The starting design is an 83-residue minibinder against the PHF5-like protein of Giardia intestinalis.

Target sequence: MNSLQVCRGYTGSFVGHVCSSCEGRCVSCEASERGAASCRVAQICRVCSQRPRRACVLCGLPGTTLAYYCERCVMLEKDRDGCPVRISE

Starting design: GPYHPIIKKITLEELKKAKSITLVDKDGKTYTVVIDRKDYEKFYNENLDQFLAVAYDADGKKVGLANVVRDSPTTVSVVYNVQ

Modelled complex:
Amino acid sequence: MNSLQVCRGYTGSFVGHVCSSCEGRCVSCEASERGAASCRVAQICRVCSQRPRRACVLCGLPGTTLAYYCERCVMLEKDRDGCPVRISE
Amino acid sequence: GPYHPIIKKITLEELKKAKSITLVDKDGKTYTVVIDRKDYEKFYNENLDQFLAVAYDADGKKVGLANVVRDSPTTVSVVYNVQ
């Protein structure tokens, strides 16, 4: 059974996206945005920015909306852990 | 508490003409995002998804980078993560 890993590459300057089914989920903890504000737009590494345009950070389907970290993950500095894109091994 | 992003939607026509875009945060603080014409031309001509622009505060100090991101065939979002 394959599992997704998190890229963790050096974070670049370009923002990432999520697909419609992942909209509202934090790119770090994956929890749905339930009253928590979308706190920080997620940035992705250069390599991931060159994959199919707007591939969802969480699942790889075509992205439709901006990717975010939730407030709790920003307070825990998870937005500093490198590129959040999920990749297959 | 944690910061939140500023997101301003503008039309591609506004972006084409703009020397800069003003952003206002929830506290009323303003930022100026300067649009470099070479970066805009590359974005438009190469159909890029987004490009970077420098953000300045009200005192004219560079405070970071904003992203100009395609929203639709006719609009973009100017995105800045406030520190």
């Amino acid at each position: 059974m394959n599992s997704l890993q998190v890229c963790r590459g050096y974070t670049g300057s370009f923002v990432g996206h999520v697909c419609s089914s992942c909209e509202g989920r934090c790119v770090s903890c994956e929890a749905s945005e339930r009253g928590a504000a979308s706190c920080r737009v997620a940035q992705i590494c250069r390599v991931c920015s060159q994959r199919p345009r707007r591939a969802c950070v969480l699942c790889g389907l075509p992205g439709t909306t901006l990717a975010y970290y939730c407030e709790r993950c920003v307070m825990l500095e998870k937005d500093r852990d490198g590129c959040p894109v999920r990749i297959s091994e | 508490g944690p910061y939140h992003p500023i997101i301003k939607k503008i039309t591609l026509e506004e972006l084409k003409k703009a020397k800069s875009i003003t952003l206002v945060d929830k506290d009323g603080k303003t930022y100026t995002v300067v649009i470099d014409r070479k970066d805009y031309e590359k974005f438009y001509n190469e159909n890029l998804d987004q490009f970077l622009a420098v953000a300045y505060d009200a005192d004219g100090k560079k405070v970071g980078l904003a992203n100009v991101v395609r929203d639709s065939p006719t609009t973009v979002s100017v995105v800045y993560n406030v520190q």

The binder sets a few strands and loops against a mostly loop-built surface. Near its N terminus, Pro2 lies against target Cys39, Glu71, Val74 and Met75, and Pro5 against target Cys39 and Val41. The binder's Val79 and Asn81 also meet target Val41. Gln50, Leu52, Asn67 and Val69, on the binder's fourth and fifth strands, cover the target loop from Ser13 to Val15. The binder's Asn47, Asp49 and Arg70 engage target Arg53 and Arg54.

All structures and outcomes here come from a predictive model, and none is measured at the bench. Each mutant is made from the working design, the best so far, and compared with it.

## Mutant 1: N67Y and V69R

With N67Y and V69R, the binder is much less likely to bind, by the model. In the working design, both of these fifth-strand residues rest on target Val15, and Asn67 hydrogen-bonds to the backbone of target Ser13. The mutant cannot be placed reliably, so its contacts are unknown. Two long side chains may overcrowd this patch, but neither can be blamed alone. The starting design stays.

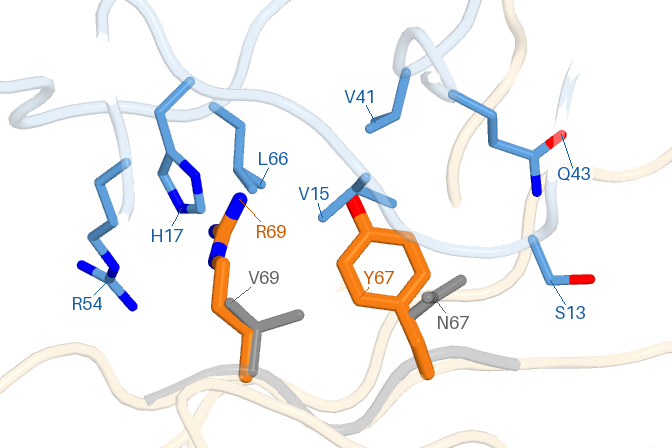
N67Y and V69R, laid onto the earlier pose near target Ser13, Val15 and Gln43, with old side chains gray, new ones orange and target residues blue. Only one of the repeated predictions is pictured each time, with dashes for its possible hydrogen bonds; the text goes by what most predictions agree on, which may be fewer bonds.

## Mutant 2: P5S and L65K

The model finds the mutant carrying P5S and L65K more likely to bind. Ser5 keeps proline's contact with target Val41, hydrogen-bonds to that residue's backbone, and pairs backbone to backbone with target Cys39. Proline has neither an amide hydrogen nor a hydroxyl, so serine plausibly suits this exposed stretch of main chain better. The binder's His4 also reaches target Cys39, while Asn47 loses its bond to target Arg53 and Asn81 its packing against target Val41.

On the fifth strand, Leu65 only grazes target Ser13, and Lys65 has no lasting contact. The contacts point to serine, though its effect is not isolated. Both replacements enter the working design.

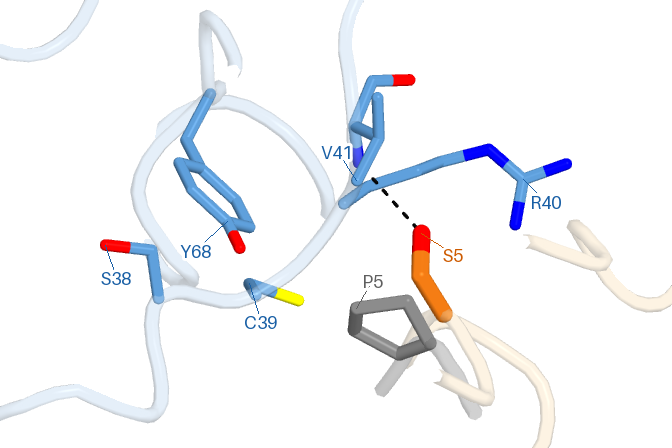
P5S beside target Cys39, Arg40 and Val41.

## Mutant 3: I7F and Q50R

I7F with Q50R makes binding less likely in the model. On the first strand, Ile7 touches target Tyr68, and Phe7 extends this to target Val41 and Leu66. Arg50, like the glutamine, lies against target Phe14 and bonds to the backbone of target Val15. The binder's Asn67 gains contacts with that loop while Val69 loses its own. The contacts do not explain the decline, and the pair is dropped.

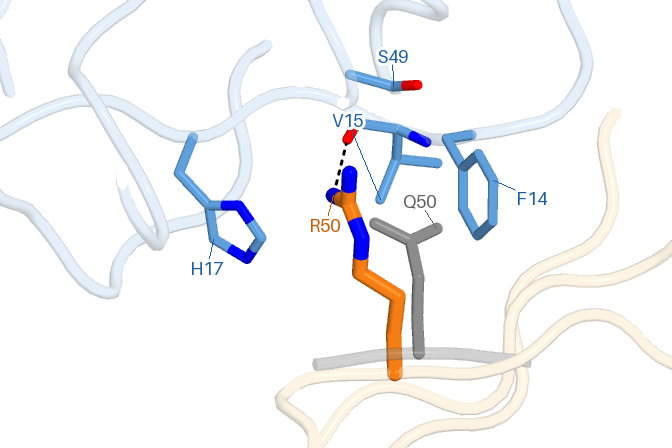
Q50R near target Phe14, Val15 and His17.

## Mutant 4: H4V and R70F

After H4V and R70F, the binder is about as likely to bind as before, by the model. Val4 touches target Cys39 as histidine does, and Phe70 keeps the bond to target Arg54. That bond comes from the binder's backbone, which may be why such a different side chain is tolerated. The working design is unchanged.

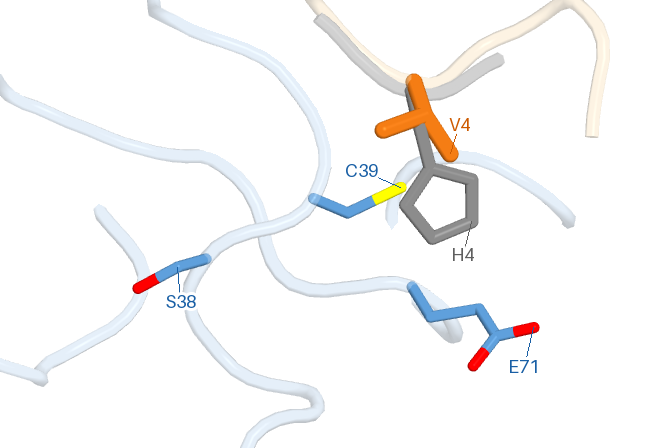
H4V near target Ser38, Cys39 and Glu71.

## Mutant 5: S5W

S5W alone leaves the binder much less likely to bind, according to the model. Tryptophan spreads over target Ser38, Cys39, Val41 and Tyr68 and bonds to the backbone of Ser38, but serine's hydrogen bonds to target Cys39 and Val41 disappear. The binder's His4 and Ile7 also lose contacts. The large ring probably keeps the two backbones from pairing, and its wider reach does not compensate. Ser5 stays.

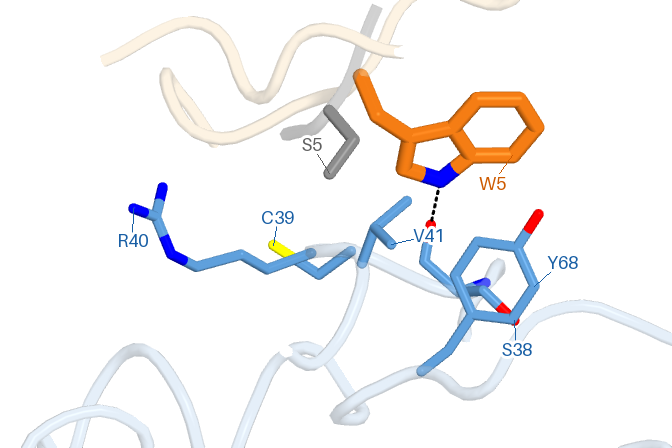
S5W among target Ser38, Cys39, Val41 and Tyr68.

## Mutant 6: N47Y and V79F

Combining N47Y and V79F gives a mutant that the model rates much less likely to bind. Loop residue Asn47 has no stable contact at this stage, and tyrosine merely brushes target Arg53. On the sixth strand, Val79 meets target Val41, whereas Phe79 also reaches target Val15 and Gln43. The binder's Asn67 loses its contact with Val15, so the ring may be crowding its neighbour, though the tyrosine could contribute too. Neither is kept.

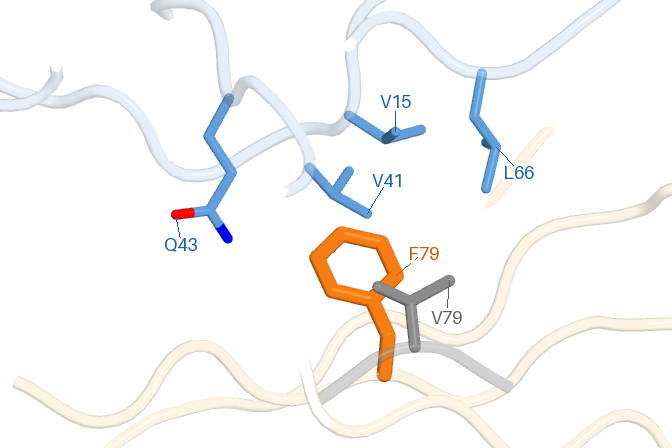
V79F near target Val15, Val41 and Gln43.

## Mutant 7: D49W

By the model, D49W makes binding neither more nor less likely. Asp49, in a binder loop, lies against target Arg54 and forms a salt bridge with it. Tryptophan keeps the contact without the charge. An aromatic ring can sit favorably against arginine, so it may make up for the bridge, or the bridge may be worth little. The working design retains Asp49.

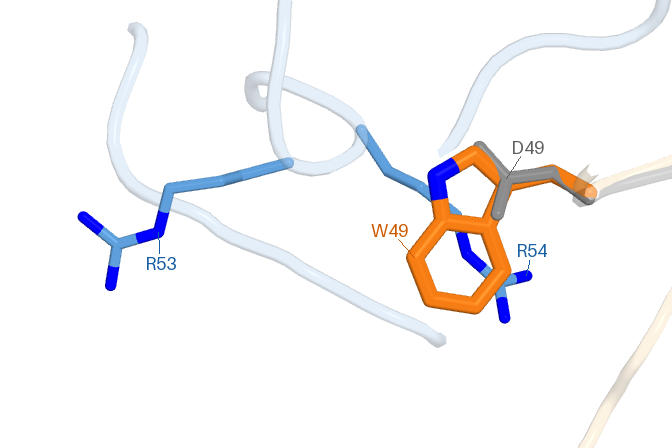
D49W beside target Arg53 and Arg54.

## Mutant 8: L52P

With L52P, the design is more likely to bind, by the model. Leu52, on the fourth strand, touches target Ser13 and Phe14, while proline touches only Ser13. Elsewhere the binder's Gln50 settles against target Val15, and Asn47 regains its backbone bond to target Arg53. Proline restricts the backbone, so it may help by positioning these nearby residues. Pro52 joins the working design.

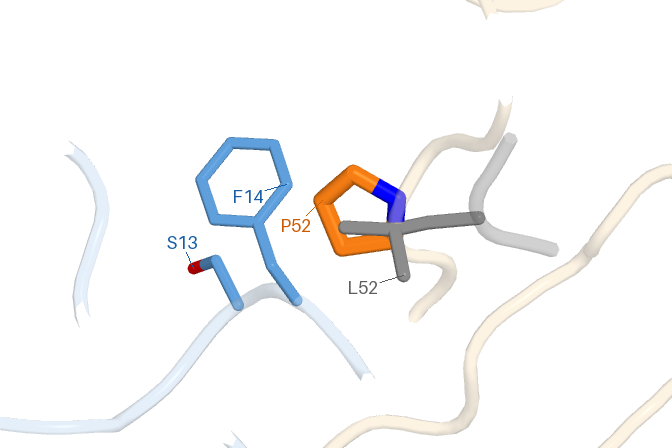
L52P next to target Ser13 and Phe14.

## Mutant 9: P2W and S5Y

The mutant with P2W and S5Y is much less likely to bind, in the model's estimate. The binder shifts on the target. Trp2 holds none of proline's contacts with target Cys39, Glu71, Val74 and Met75. Tyr5 leaves target Cys39 and Val41 for His17, Arg54 and Leu66, and the binder's Tyr3 and His4 lose their hold as well. As with S5W, bulk seems to dislodge the N-terminal loop, although the two replacements cannot be separated. Both are discarded.

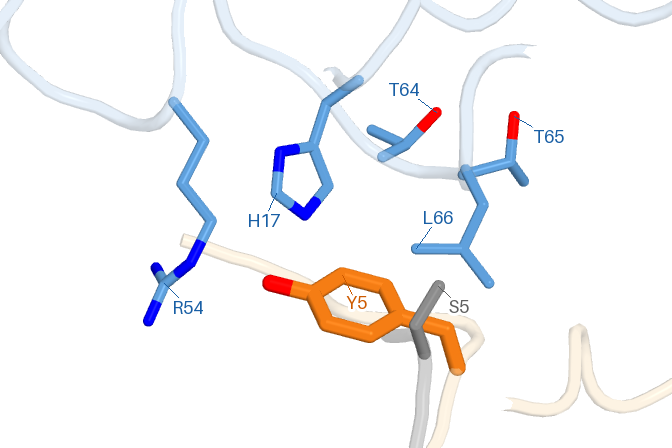
S5Y near target His17, Arg54 and Leu66, with the old binder laid onto the new pose.

## Mutant 10: L48E and R70K

L48E and R70K together leave the modelled likelihood of binding about the same. Loop position 48 only skims target Arg53 as either leucine or glutamate. Lys70 keeps the backbone bond to target Arg54 and avoids the close approach of like charges between the binder's Arg70 and target Arg53. Relieving that apparent repulsion brings no clear gain, and the working design stands.

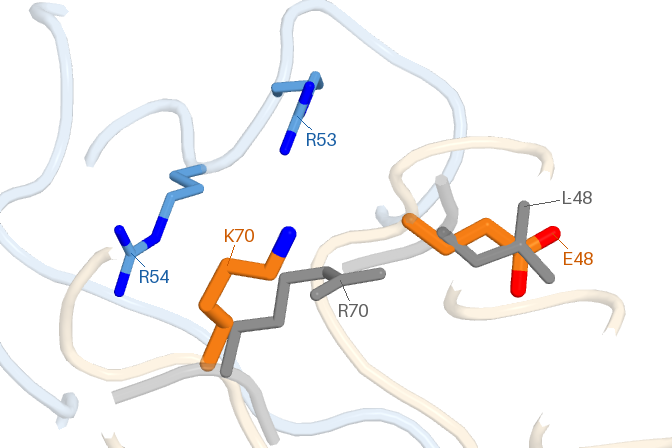
R70K and L48E near target Arg53 and Arg54.

## Mutant 11: Q50L and V82P

Q50L paired with V82P is much less likely to bind, by the model. Leu50 still touches target Phe14 but loses both the packing against target Val15 and the hydrogen bond to its backbone, which a hydrocarbon side chain cannot make. Near the C terminus, Pro82 preserves valine's backbone bond to target Arg40. The lost bond at position 50 is the likelier cause, though proline is not cleared. Neither goes forward.

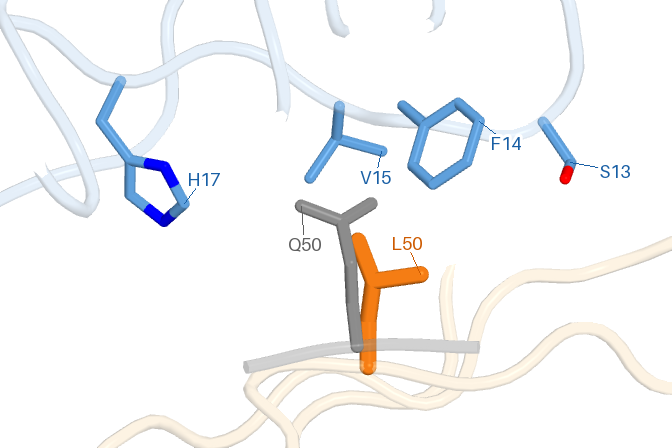
Q50L against the target loop containing Ser13, Phe14 and Val15.

## Mutant 12: N67A and S77E

The replacements N67A and S77E make the binder more likely to bind, by the model. Asn67 rests on target Val15 and bonds to target Gln43 and the backbone of target Ser13, whereas alanine only brushes Ser13 and Val15. On the sixth strand, Glu77 just reaches target Leu66, where serine has no regular contact. The binder's Pro52 also loses its contact with target Ser13.

These contacts do not account for the gain. A smaller residue at 67 might let the surfaces settle more comfortably, but glutamate could equally be responsible. The working design takes both.

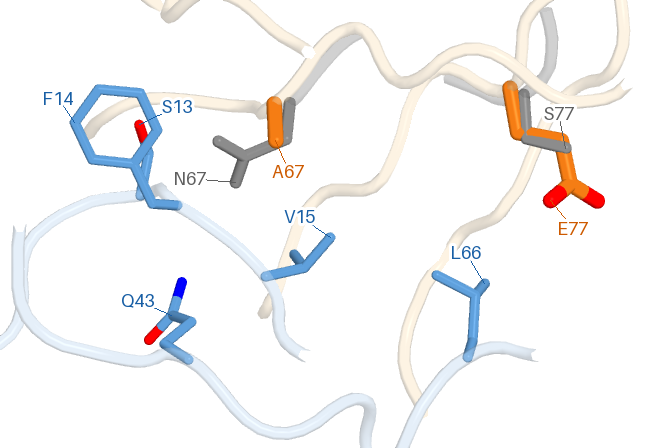
N67A and S77E near target Ser13, Val15, Gln43 and Leu66.

## Mutant 13: I7Y and Q83L

With I7Y and Q83L, the model considers binding less likely. Ile7 now lies at the edge of contact with target Val41, Leu66 and Tyr68, and tyrosine leans more firmly on Val41. At the C terminus, leucine grazes target Arg40, while glutamine makes no consistent contact. Nothing here explains the loss, though it echoes the earlier mutant with an aromatic ring at position 7. The pair is set aside.

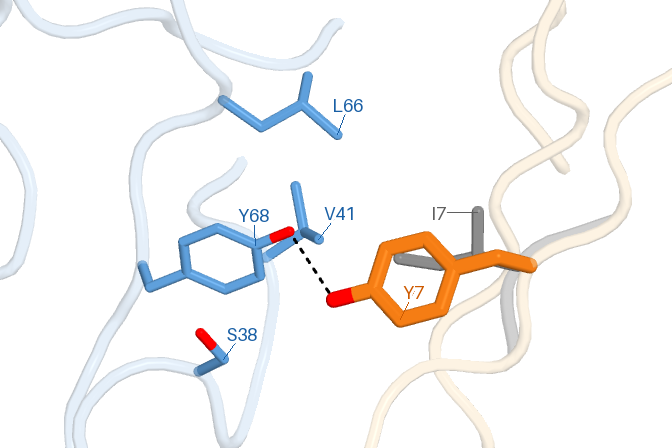
I7Y near target Val41, Leu66 and Tyr68.

## Mutant 14: D49E and V79F

D49E plus V79F yields a binder much less likely to bind, by the model. The longer Glu49 forms salt bridges with both target Arg53 and Arg54, where aspartate bridges only to Arg54, and the binder's Lys65 and Ala66 gain contacts around target Ser13. Phe79 again reaches beyond target Val41 to Val15 and Gln43. Since both mutants containing it fall sharply, phenylalanine is the main suspect, although it is never tried alone. Asp49 and Val79 remain.

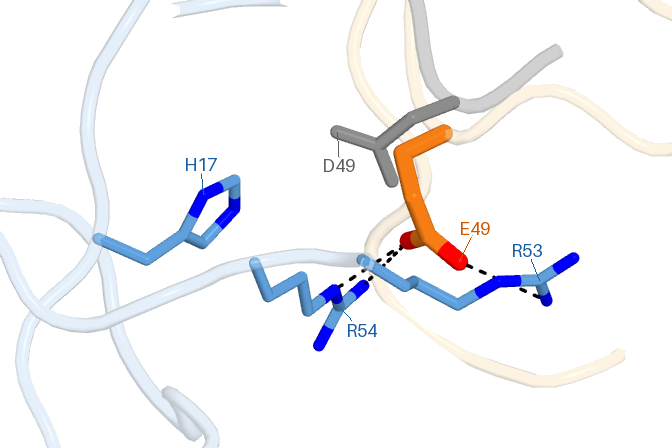
D49E near target Arg53 and Arg54.

## Mutant 15: N47V

N47V is about as likely to bind as the working design, the model finds. Valine makes the same backbone hydrogen bond to target Arg53 as asparagine, suggesting that the side-chain amide adds little. The replacement is not adopted.

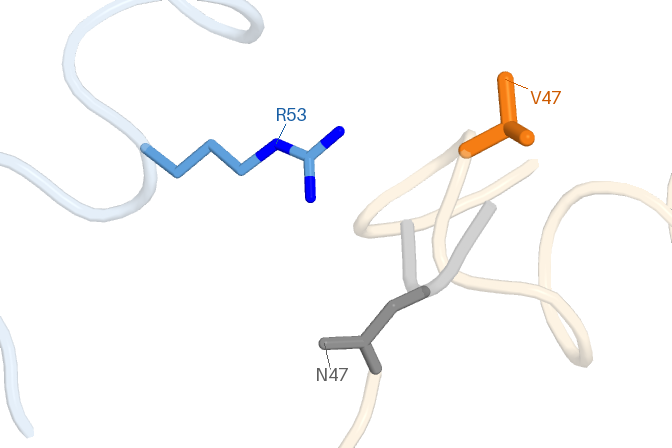
N47V beside target Arg53, with the old binder laid onto the new pose.

## Mutant 16: S5G and E77D

Introducing S5G and E77D makes the design less likely to bind, by the model. Gly5 still pairs with the backbone of target Cys39 but loses serine's hydrogen bond and packing with target Val41. Asp77 grazes target Leu66 just as glutamate does. Smallness alone thus seems insufficient at position 5, where serine's side chain probably contributes, though an effect of the aspartate is not excluded. Neither replacement is retained.

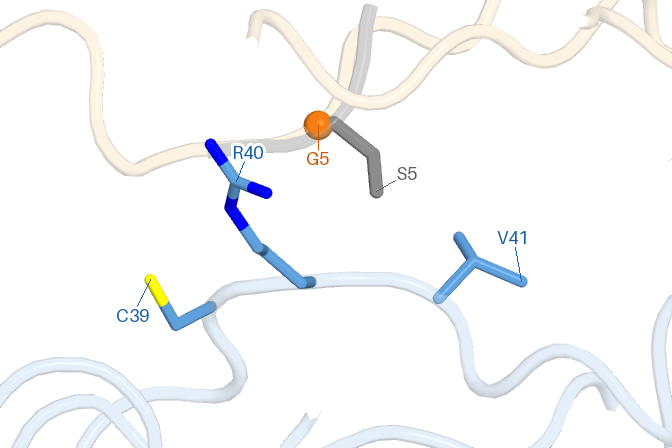
S5G beside target Cys39, Arg40 and Val41.

## Mutant 17: L48Q and K65E

The modelled chance of binding is essentially unchanged by L48Q and K65E. Before and after, position 48 makes only marginal contact with target Arg53, and position 65 with target Ser13. Even a charge reversal is tolerated, as expected at the rim of an interface. The working design stays as it is.

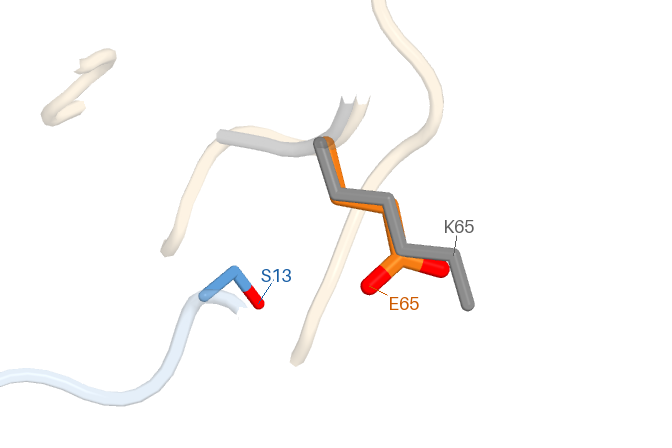
K65E near target Ser13.

## Mutant 18: Q50W

By the model, Q50W is much less likely to bind. Gln50 lies against target Phe14 and bonds to the backbone of target Val15, but with tryptophan no dependable arrangement of the complex emerges. This single replacement shows that the position is sensitive, perhaps because it needs a slender polar side chain. Gln50 is kept.

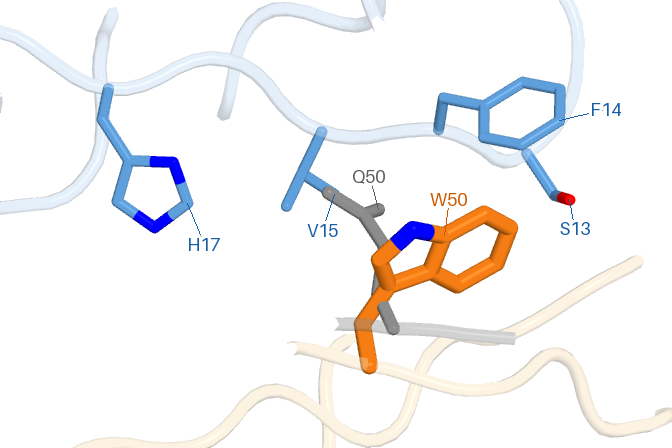
Q50W near target Ser13, Phe14, Val15 and His17.

## The final design

The best design overall is mutant 12, which carries P5S, L52P, L65K, N67A and S77E. By the model, it is much more likely to bind than the starting design, and its interface is predicted with confidence.

Final design: GPYHSIIKKITLEELKKAKSITLVDKDGKTYTVVIDRKDYEKFYNENLDQFPAVAYDADGKKVGKAAVVRDSPTTVEVVYNVQ

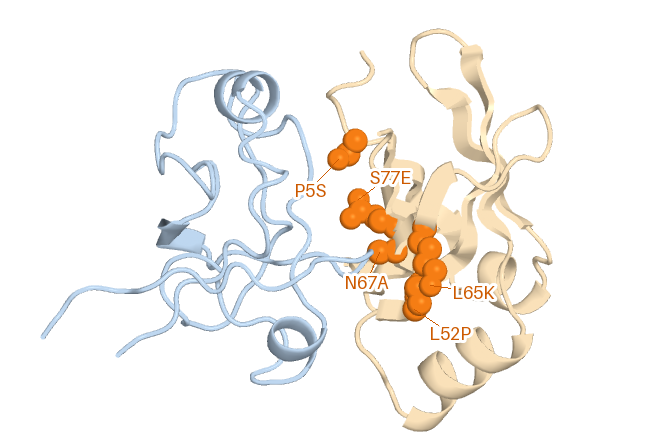
The final complex, with the target pale blue, the binder pale orange and side chains that differ from the start as orange spheres.

## What this target wants

The predictions favor a binder that hydrogen-bonds to the exposed backbone of the target's loops. Along target Cys39 to Val41, binder position 5 does best with a small polar residue, serine. Binder Asn81 also bonds to the backbone of Val41, and the backbones of binder Pro2, Tyr3 and Val82 bond to target Arg40. At target Phe14 and Val15, the favored arrangement is glutamine at binder position 50, with proline at 52. Compact valines at 69 and 79 cover target Val15 and Val41, and alanine at 67 is favored in company with glutamate at 77.

Target Arg53 and Arg54 are held by the backbones of binder positions 47 and 70 and by Asp49. These positions tolerate quite different side chains, as do 48 and 65 at the rim.

The predictions argue against tryptophan at binder positions 5 and 50 and, less directly, against aromatic rings at 2, 7, 67 and 79, glycine or tyrosine at 5, and leucine or arginine at 50. On this surface, they favor small, well-placed side chains over large ones that simply touch more of the target.